# Fitting a minibinder to a DUF4252 protein

How can a small helical protein cover a surface that mixes oily, polar and charged side chains? The site on this DUF4252 domain-containing protein from Bacteroidota sets methionines and aromatic rings beside lysines, amides and hydroxyls. A binder has to bury the former without stranding the latter.

Target sequence: MKSLFTILFSILLTSALTAQNKPETLKWLNKHKKYITMINPSGYSSKDFTVEMTESFIRAESRNDGEKYETKMYWSQIKKTMLGLTSGEKGYVTLNTEDEGFSAPSITLYLSDYSTEMREKLTLMANLSGTDVMMQTLDLRGSSIFGN

Starting binder, 68 residues with three helices: QQYFDASDLKNVADIVGFEIKEEGKSEETVEEAKDFLIDLFKEALKKGKVDEEDIKKIVSKAKKKFLQ

Predicted structure:
Amino acid sequence: MKSLFTILFSILLTSALTAQNKPETLKWLNKHKKYITMINPSGYSSKDFTVEMTESFIRAESRNDGEKYETKMYWSQIKKTMLGLTSGEKGYVTLNTEDEGFSAPSITLYLSDYSTEMREKLTLMANLSGTDVMMQTLDLRGSSIFGN
Amino acid sequence: QQYFDASDLKNVADIVGFEIKEEGKSEETVEEAKDFLIDLFKEALKKGKVDEEDIKKIVSKAKKKFLQ
């Protein structure tokens, strides 16, 4: 094949595969939203919440005693995902941008099940949006800290 | 070897605060516990890198203090 044709064909094929994977990943995420039991957008946790996920962003809105707090992250801004496991696949997934420090914005999703796969799919959305994501894991299952 | 930065440690403090809240503690107690954790995490970061065992020890101190 001619060199230019091979390059152009490879670019087109890569783009098509990326586009296919994003909608399928988003479909999985939306199907499994029911396992989210609470959220924590930047420290404002609540069991009264909305999570919105599109091909561009994730938005978490918590509502507590008439107050609302919202954190929105474009997938391209997400640089770290943290998985915490507390019992079986119950746990949480936290999303962070490049911001650092104790005041950095975050989104935490607390999950009754599927915590590991939820982290993988959220990380995949960010990867598909051009981000090299640092994946951290804190395995607390069987720890006296969280096993009481 | 995994090491955790301030944003990770803030997230841990929030998670422990949620667990304390689920045990029926007041919002005041939850915030006191989160502040206690943040202070200890700041001290730990000053001493060096923080790993999973450091986190478990500090979280255990907070649970003993606020859940007993």

No experiment lies behind any verdict here: structures and outcomes are both computed. Each design is made from the incumbent, the best so far, and compared with it.

## Helix 3 and the target's tail

What does Lys63Leu do in the binder's third helix?

It outperforms the start in silico and becomes the incumbent. Lysine rests against target Ile145, while leucine reaches both Ile145 and Phe146. An uncharged, branched side chain probably suits this oily loop better.

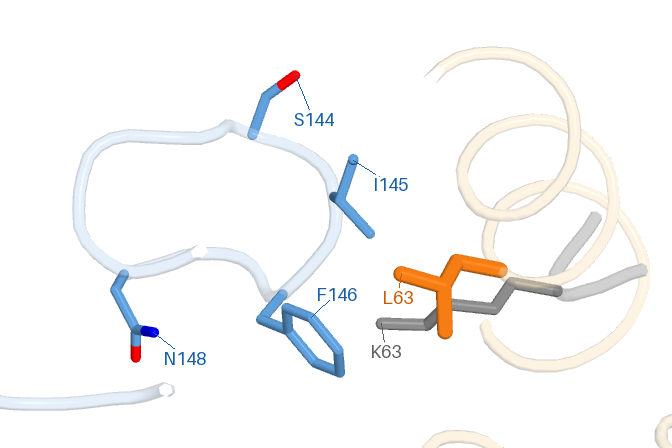
Lys63Leu, with the old side chain gray, the new one orange, and target residues including Ile145 and Phe146 blue. In every panel, a dashed line is a polar contact in that particular model; the discussion ignores those that don't recur across predictions.

## Along helix 1

How does Leu9Ser fare?

It brings a large predicted loss. Leucine only grazes target Phe102. Serine makes steadier contact, but binder Leu45 leaves that ring, and binder Gln2 and Phe4 lose contacts too. The leucine may help hold the binder's helices in place.

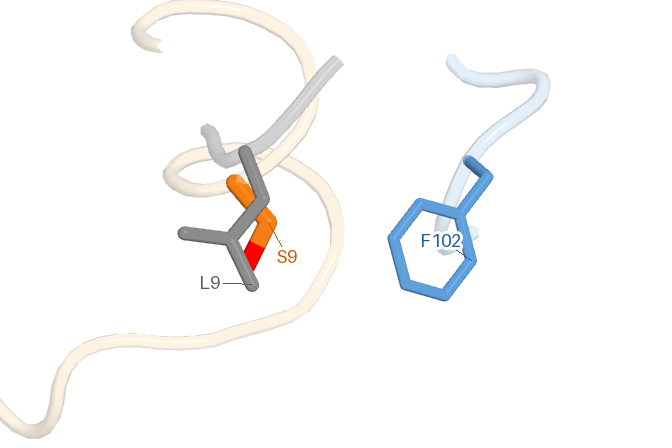
Leu9Ser beside target Phe102.

What happens with Val16Gly?

The design is far inferior by the score. Valine has no lasting contact with the target, yet with glycine the complex cannot be modelled reliably. Contacts do not explain this, though glycine may destabilize the helix or leave a cavity.

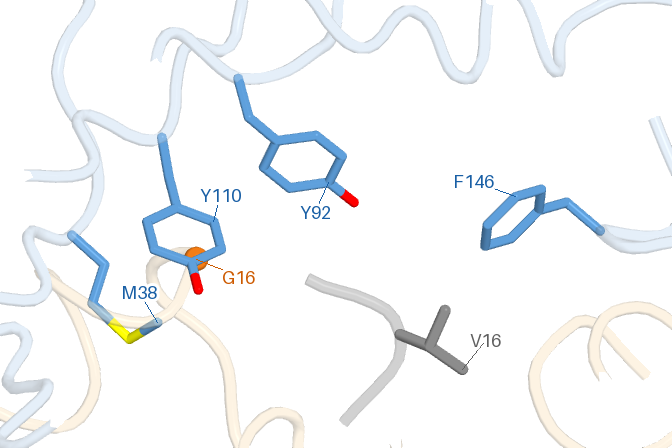
Val16Gly laid onto the earlier pose, near target Met38, Tyr92, Tyr110 and Phe146.

And Phe18Asn, further along the helix?

This is a predicted gain, and it is carried forward. Phenylalanine lies against target Met38, Tyr92 and Tyr110; asparagine keeps Met38 and Tyr110, while binder Ala6 gains a backbone hydrogen bond to target Glu100. A smaller, polar residue may let the helix settle more comfortably.

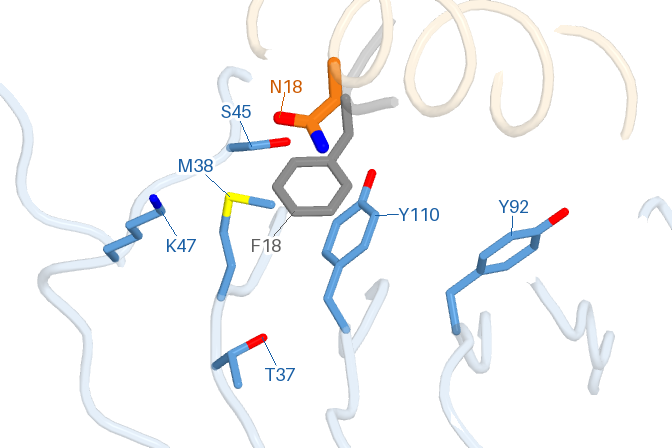
Phe18Asn among target Met38, Lys47, Tyr92 and Tyr110.

Does Ile15Val make a difference?

The score is about level, so the incumbent stays. Both side chains meet target Tyr92 and Tyr110, suggesting that isoleucine's extra carbon is dispensable.

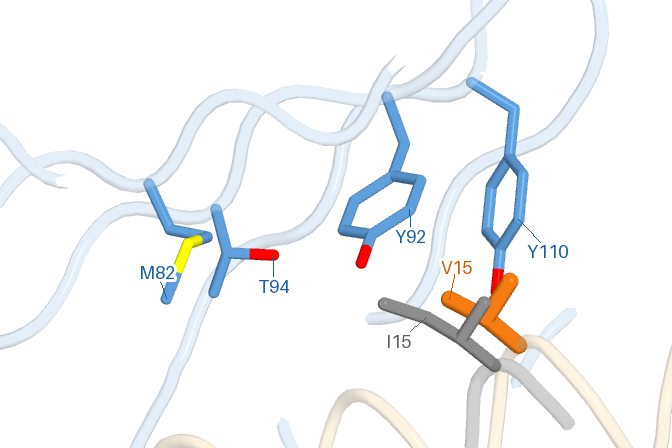
Ile15Val facing target Tyr92 and Tyr110.

## The N-terminal loop and the target's Phe102 loop

What comes of Ser7Tyr/Asn11Thr/Lys42Val?

It underperforms badly in silico. In a shifted pose, Tyr7 trades serine's hydrogen bonds with target Lys80, Glu100 and Gly101 for contacts with Phe102 and Ser106. Thr11 meets target Tyr92, lacking asparagine's bonds to Asn96 and Ser106, and Val42 in helix 2 loses target Phe102. The broken polar network is a plausible cause, but no single mutation can be blamed.

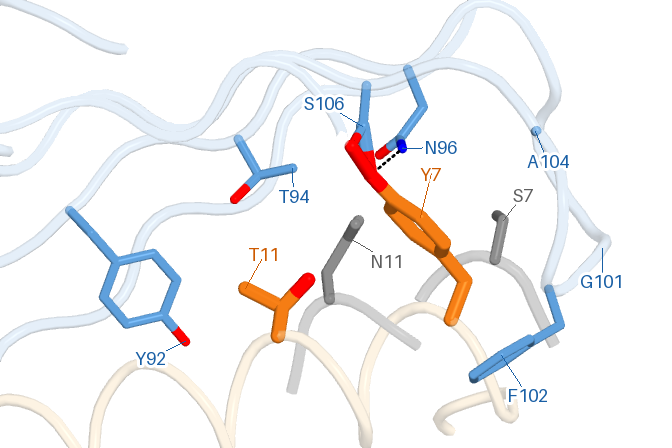
Ser7Tyr and Asn11Thr near target Tyr92, Asn96, Phe102 and Ser106.

How does Gln2Leu/Phe41Thr/Leu45Met compare?

It is inferior by the score. Leu2 gives up glutamine's contact with target Gln136 and its hydrogen bond to the Thr137 backbone. In helix 2, both new residues let go of target Phe102. Either region could account for the result.

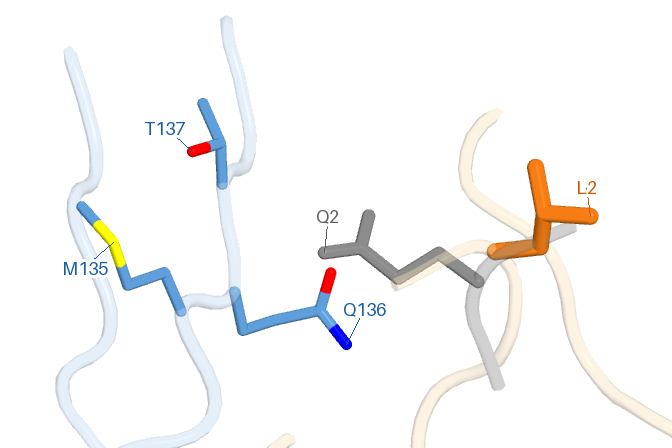
Gln2Leu beside target Met135, Gln136 and Thr137.

What about Asp5Leu, in the binder's opening loop?

The predicted loss is large. Aspartate forms a salt bridge with target Lys80, which leucine merely brushes, and binder Ala6 loses its backbone bond to target Glu100. The bridge appears to outweigh any repulsion between the aspartate and that nearby glutamate.

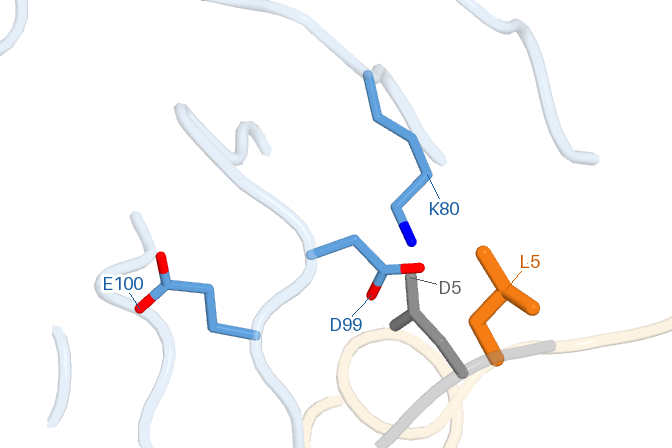
Asp5Leu with target Lys80, Asp99 and Glu100.

Next door, what is the effect of Phe4Asn?

It underperforms by a wide margin in silico. The ring leans on target Gln136, whereas asparagine finds no steady partner. Binder Gln2 and Tyr3 also lose their hydrogen bonds to that strand, so the ring probably anchors the loop.

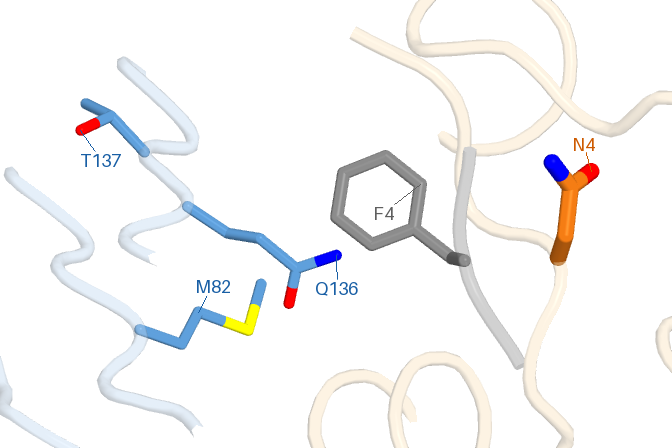
Phe4Asn near target Met82, Gln136 and Thr137.

Where does Ala6His/Glu27Asp/Glu52Leu land?

By the score, it is far inferior. His6 still touches target Gly101 and Phe102, but both it and binder Ser7 lose backbone bonds to target Glu100. Position 27 has no steady contact either way, and Leu52 keeps glutamate's contact with target Leu138. Histidine may crowd the target loop, although its effect is not isolated.

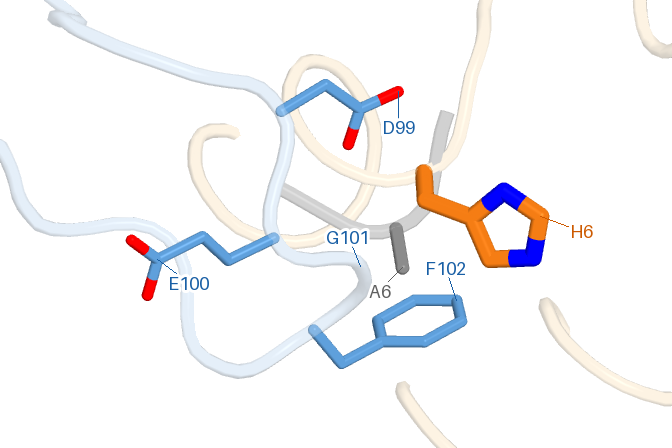
Ala6His against target Glu100, Gly101 and Phe102.

## Helix 1 across the target's strands

How does Asn18Trp turn out?

A large predicted loss follows. Tryptophan retains target Met38 but exchanges Tyr110 for Lys47. Since asparagine also outperforms phenylalanine in silico, this position seems to prefer a compact, polar side chain to a ring.

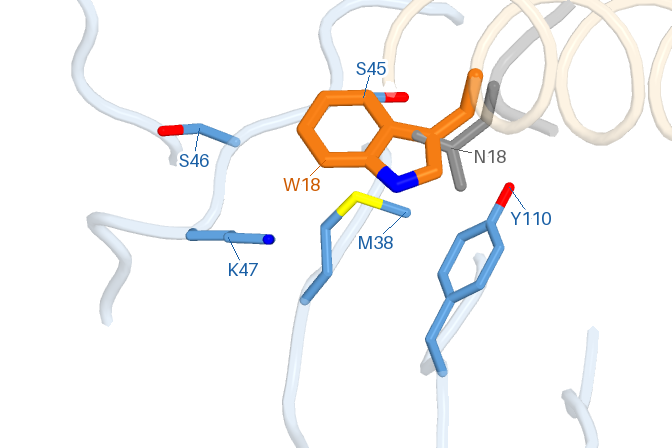
Asn18Trp among target Met38, Lys47 and Tyr110.

What follows from Asn11Tyr?

The design underperforms heavily in silico. Tyrosine keeps the contact with target Thr94 and the hydrogen bond to Asn96, but touches Ser106 without bonding to it. Binder Ser7 also loses its bond to target Lys80. The ring's bulk likely disturbs a polar patch that the small amide fits.

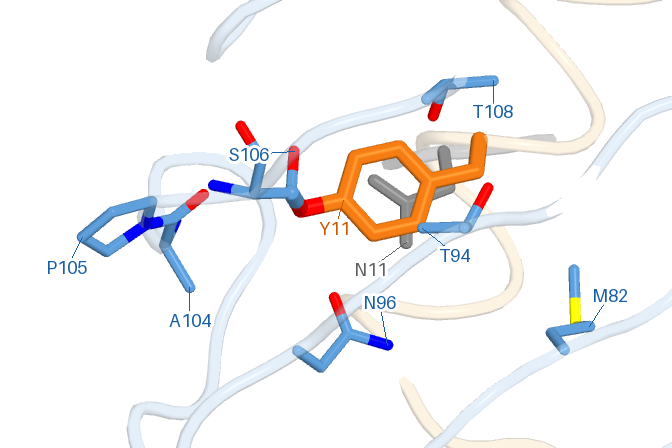
Asn11Tyr over target Thr94, Asn96 and Ser106.

Does Gln2Lys/Asp14Trp/Leu67Ile change the picture?

It roughly ties in silico and is not kept. Trp14 settles against target Asn40, Ser42 and Gly43, an area aspartate only skims, while Lys2 loses glutamine's hold on target Gln136 and Thr137. Position 67 remains without a steady partner. The effects may cancel, or each may be small.

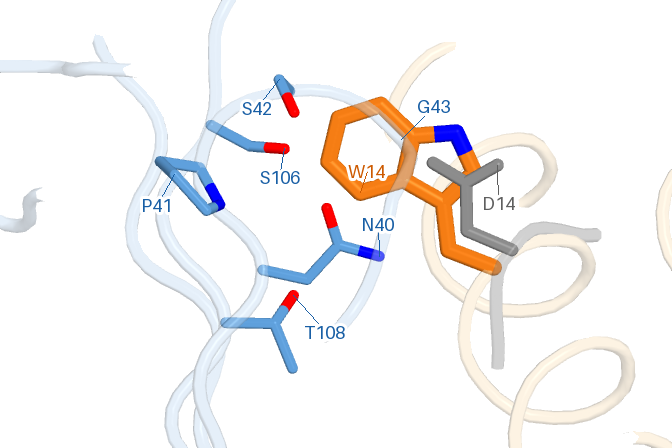
Asp14Trp beside target Asn40, Ser42 and Gly43.

What is the result of Asp8Ser/Ile15Val/Ile55Thr?

It is superior by the score and becomes the incumbent. Ser8 replaces a salt bridge to target Lys80 with hydrogen bonds to Lys80 and Gln136. Val15 stays on the target tyrosines, and Thr55 in helix 3 sits more firmly against target Leu138, which binder Val12 now also reaches. Ile15Val alone is neutral, which points to the other mutations or to the combination.

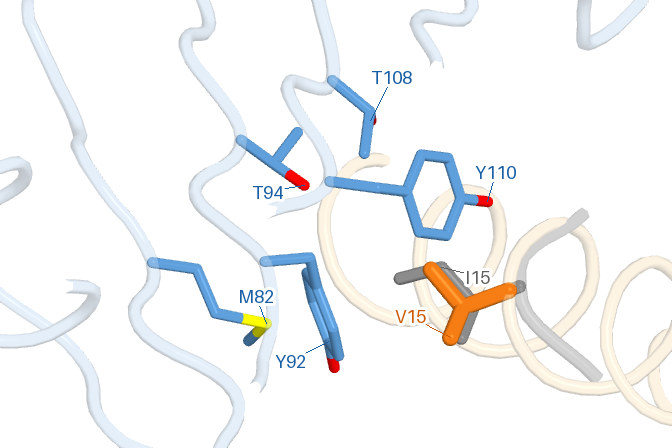
Ile15Val near target Met82, Tyr92 and Tyr110.

How does Lys10Arg/Val15Ile/Asn18Phe do?

It gives a predicted loss. Arg10 keeps lysine's contact with target Phe102 and adds a hydrogen bond to its backbone. The restored Ile15 and Phe18 meet the same partners as the residues they replace, but binder Asn11 loses its bond to target Ser106. A penalty for Phe18 would fit the earlier results, though this design cannot establish it.

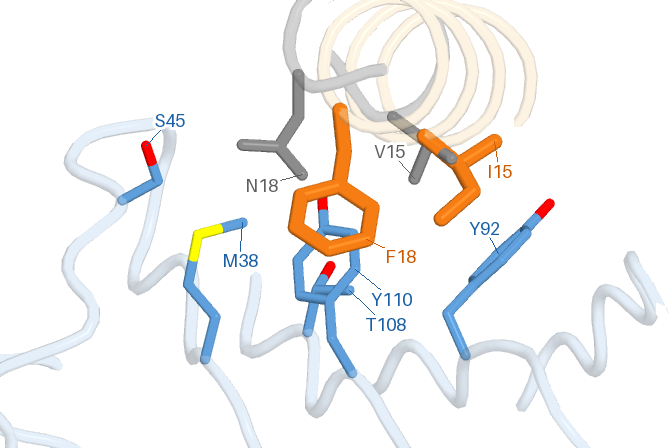
Asn18Phe and Val15Ile facing target Met38, Tyr92 and Tyr110.

And what of Lys10Arg/Asn11Tyr/Glu19Asp?

It underperforms the incumbent in silico. The binder adopts a different pose, with Tyr11 leaving asparagine's polar partners for target Thr86, Tyr92, Tyr110 and Leu140. Arg10 stays on target Phe102, while the shorter Asp19 hardly reaches target Phe146, glutamate's partner. Tyrosine is a reasonable suspect, given its result alone.

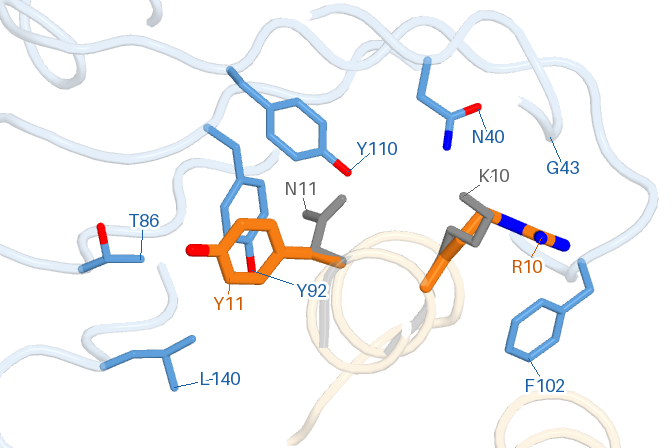
Asn11Tyr and Lys10Arg, with the old binder laid onto the new pose, near target Tyr92, Phe102, Tyr110 and Leu140.

## The whole interface

The best design carries Asp8Ser/Ile15Val/Phe18Asn/Ile55Thr/Lys63Leu. It far outperforms the start in silico, and its interface is modelled with confidence.

Final sequence: QQYFDASSLKNVADVVGNEIKEEGKSEETVEEAKDFLIDLFKEALKKGKVDEEDTKKIVSKALKKFLQ

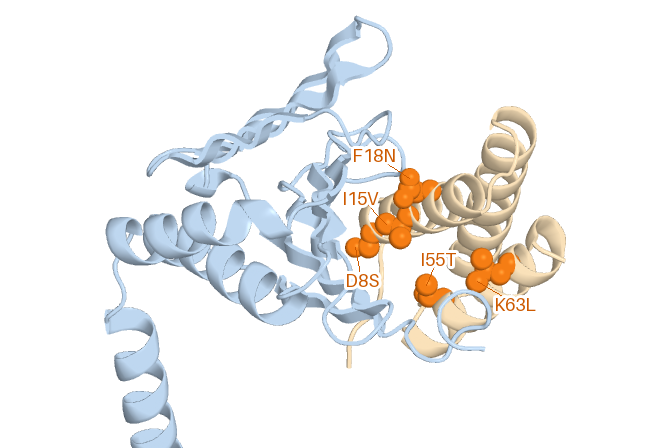
The final complex, with the target pale blue, the binder pale orange and side chains that differ from the start as orange spheres.

What does this target want from a binder?

The predictions favor an opening loop held by an aromatic residue at position 4, against target Met82 and Gln136, and an acid at 5, paired with target Lys80. In helix 1 they favor small polar residues: asparagine at 11 for target Asn96 and Ser106, asparagine at 18 beside target Met38 and Tyr110, and, on less direct evidence, serines at 7 and 8.

Nonpolar contacts complete the modelled fit. Valine or isoleucine at 15 covers the target tyrosines, and leucine at 63 meets target Ile145. Binder Ala6, Lys10, Ile38, Lys42 and Leu45 surround target Phe102, while Val12 and helix 3 cover target Leu138.

The predictions argue against aromatic bulk at 11 or 18 and against removing the ring at 4 or the charge at 5. They also disfavor cutting Leu9 down to serine or Val16 to glycine, even though neither original side chain makes much contact with the target.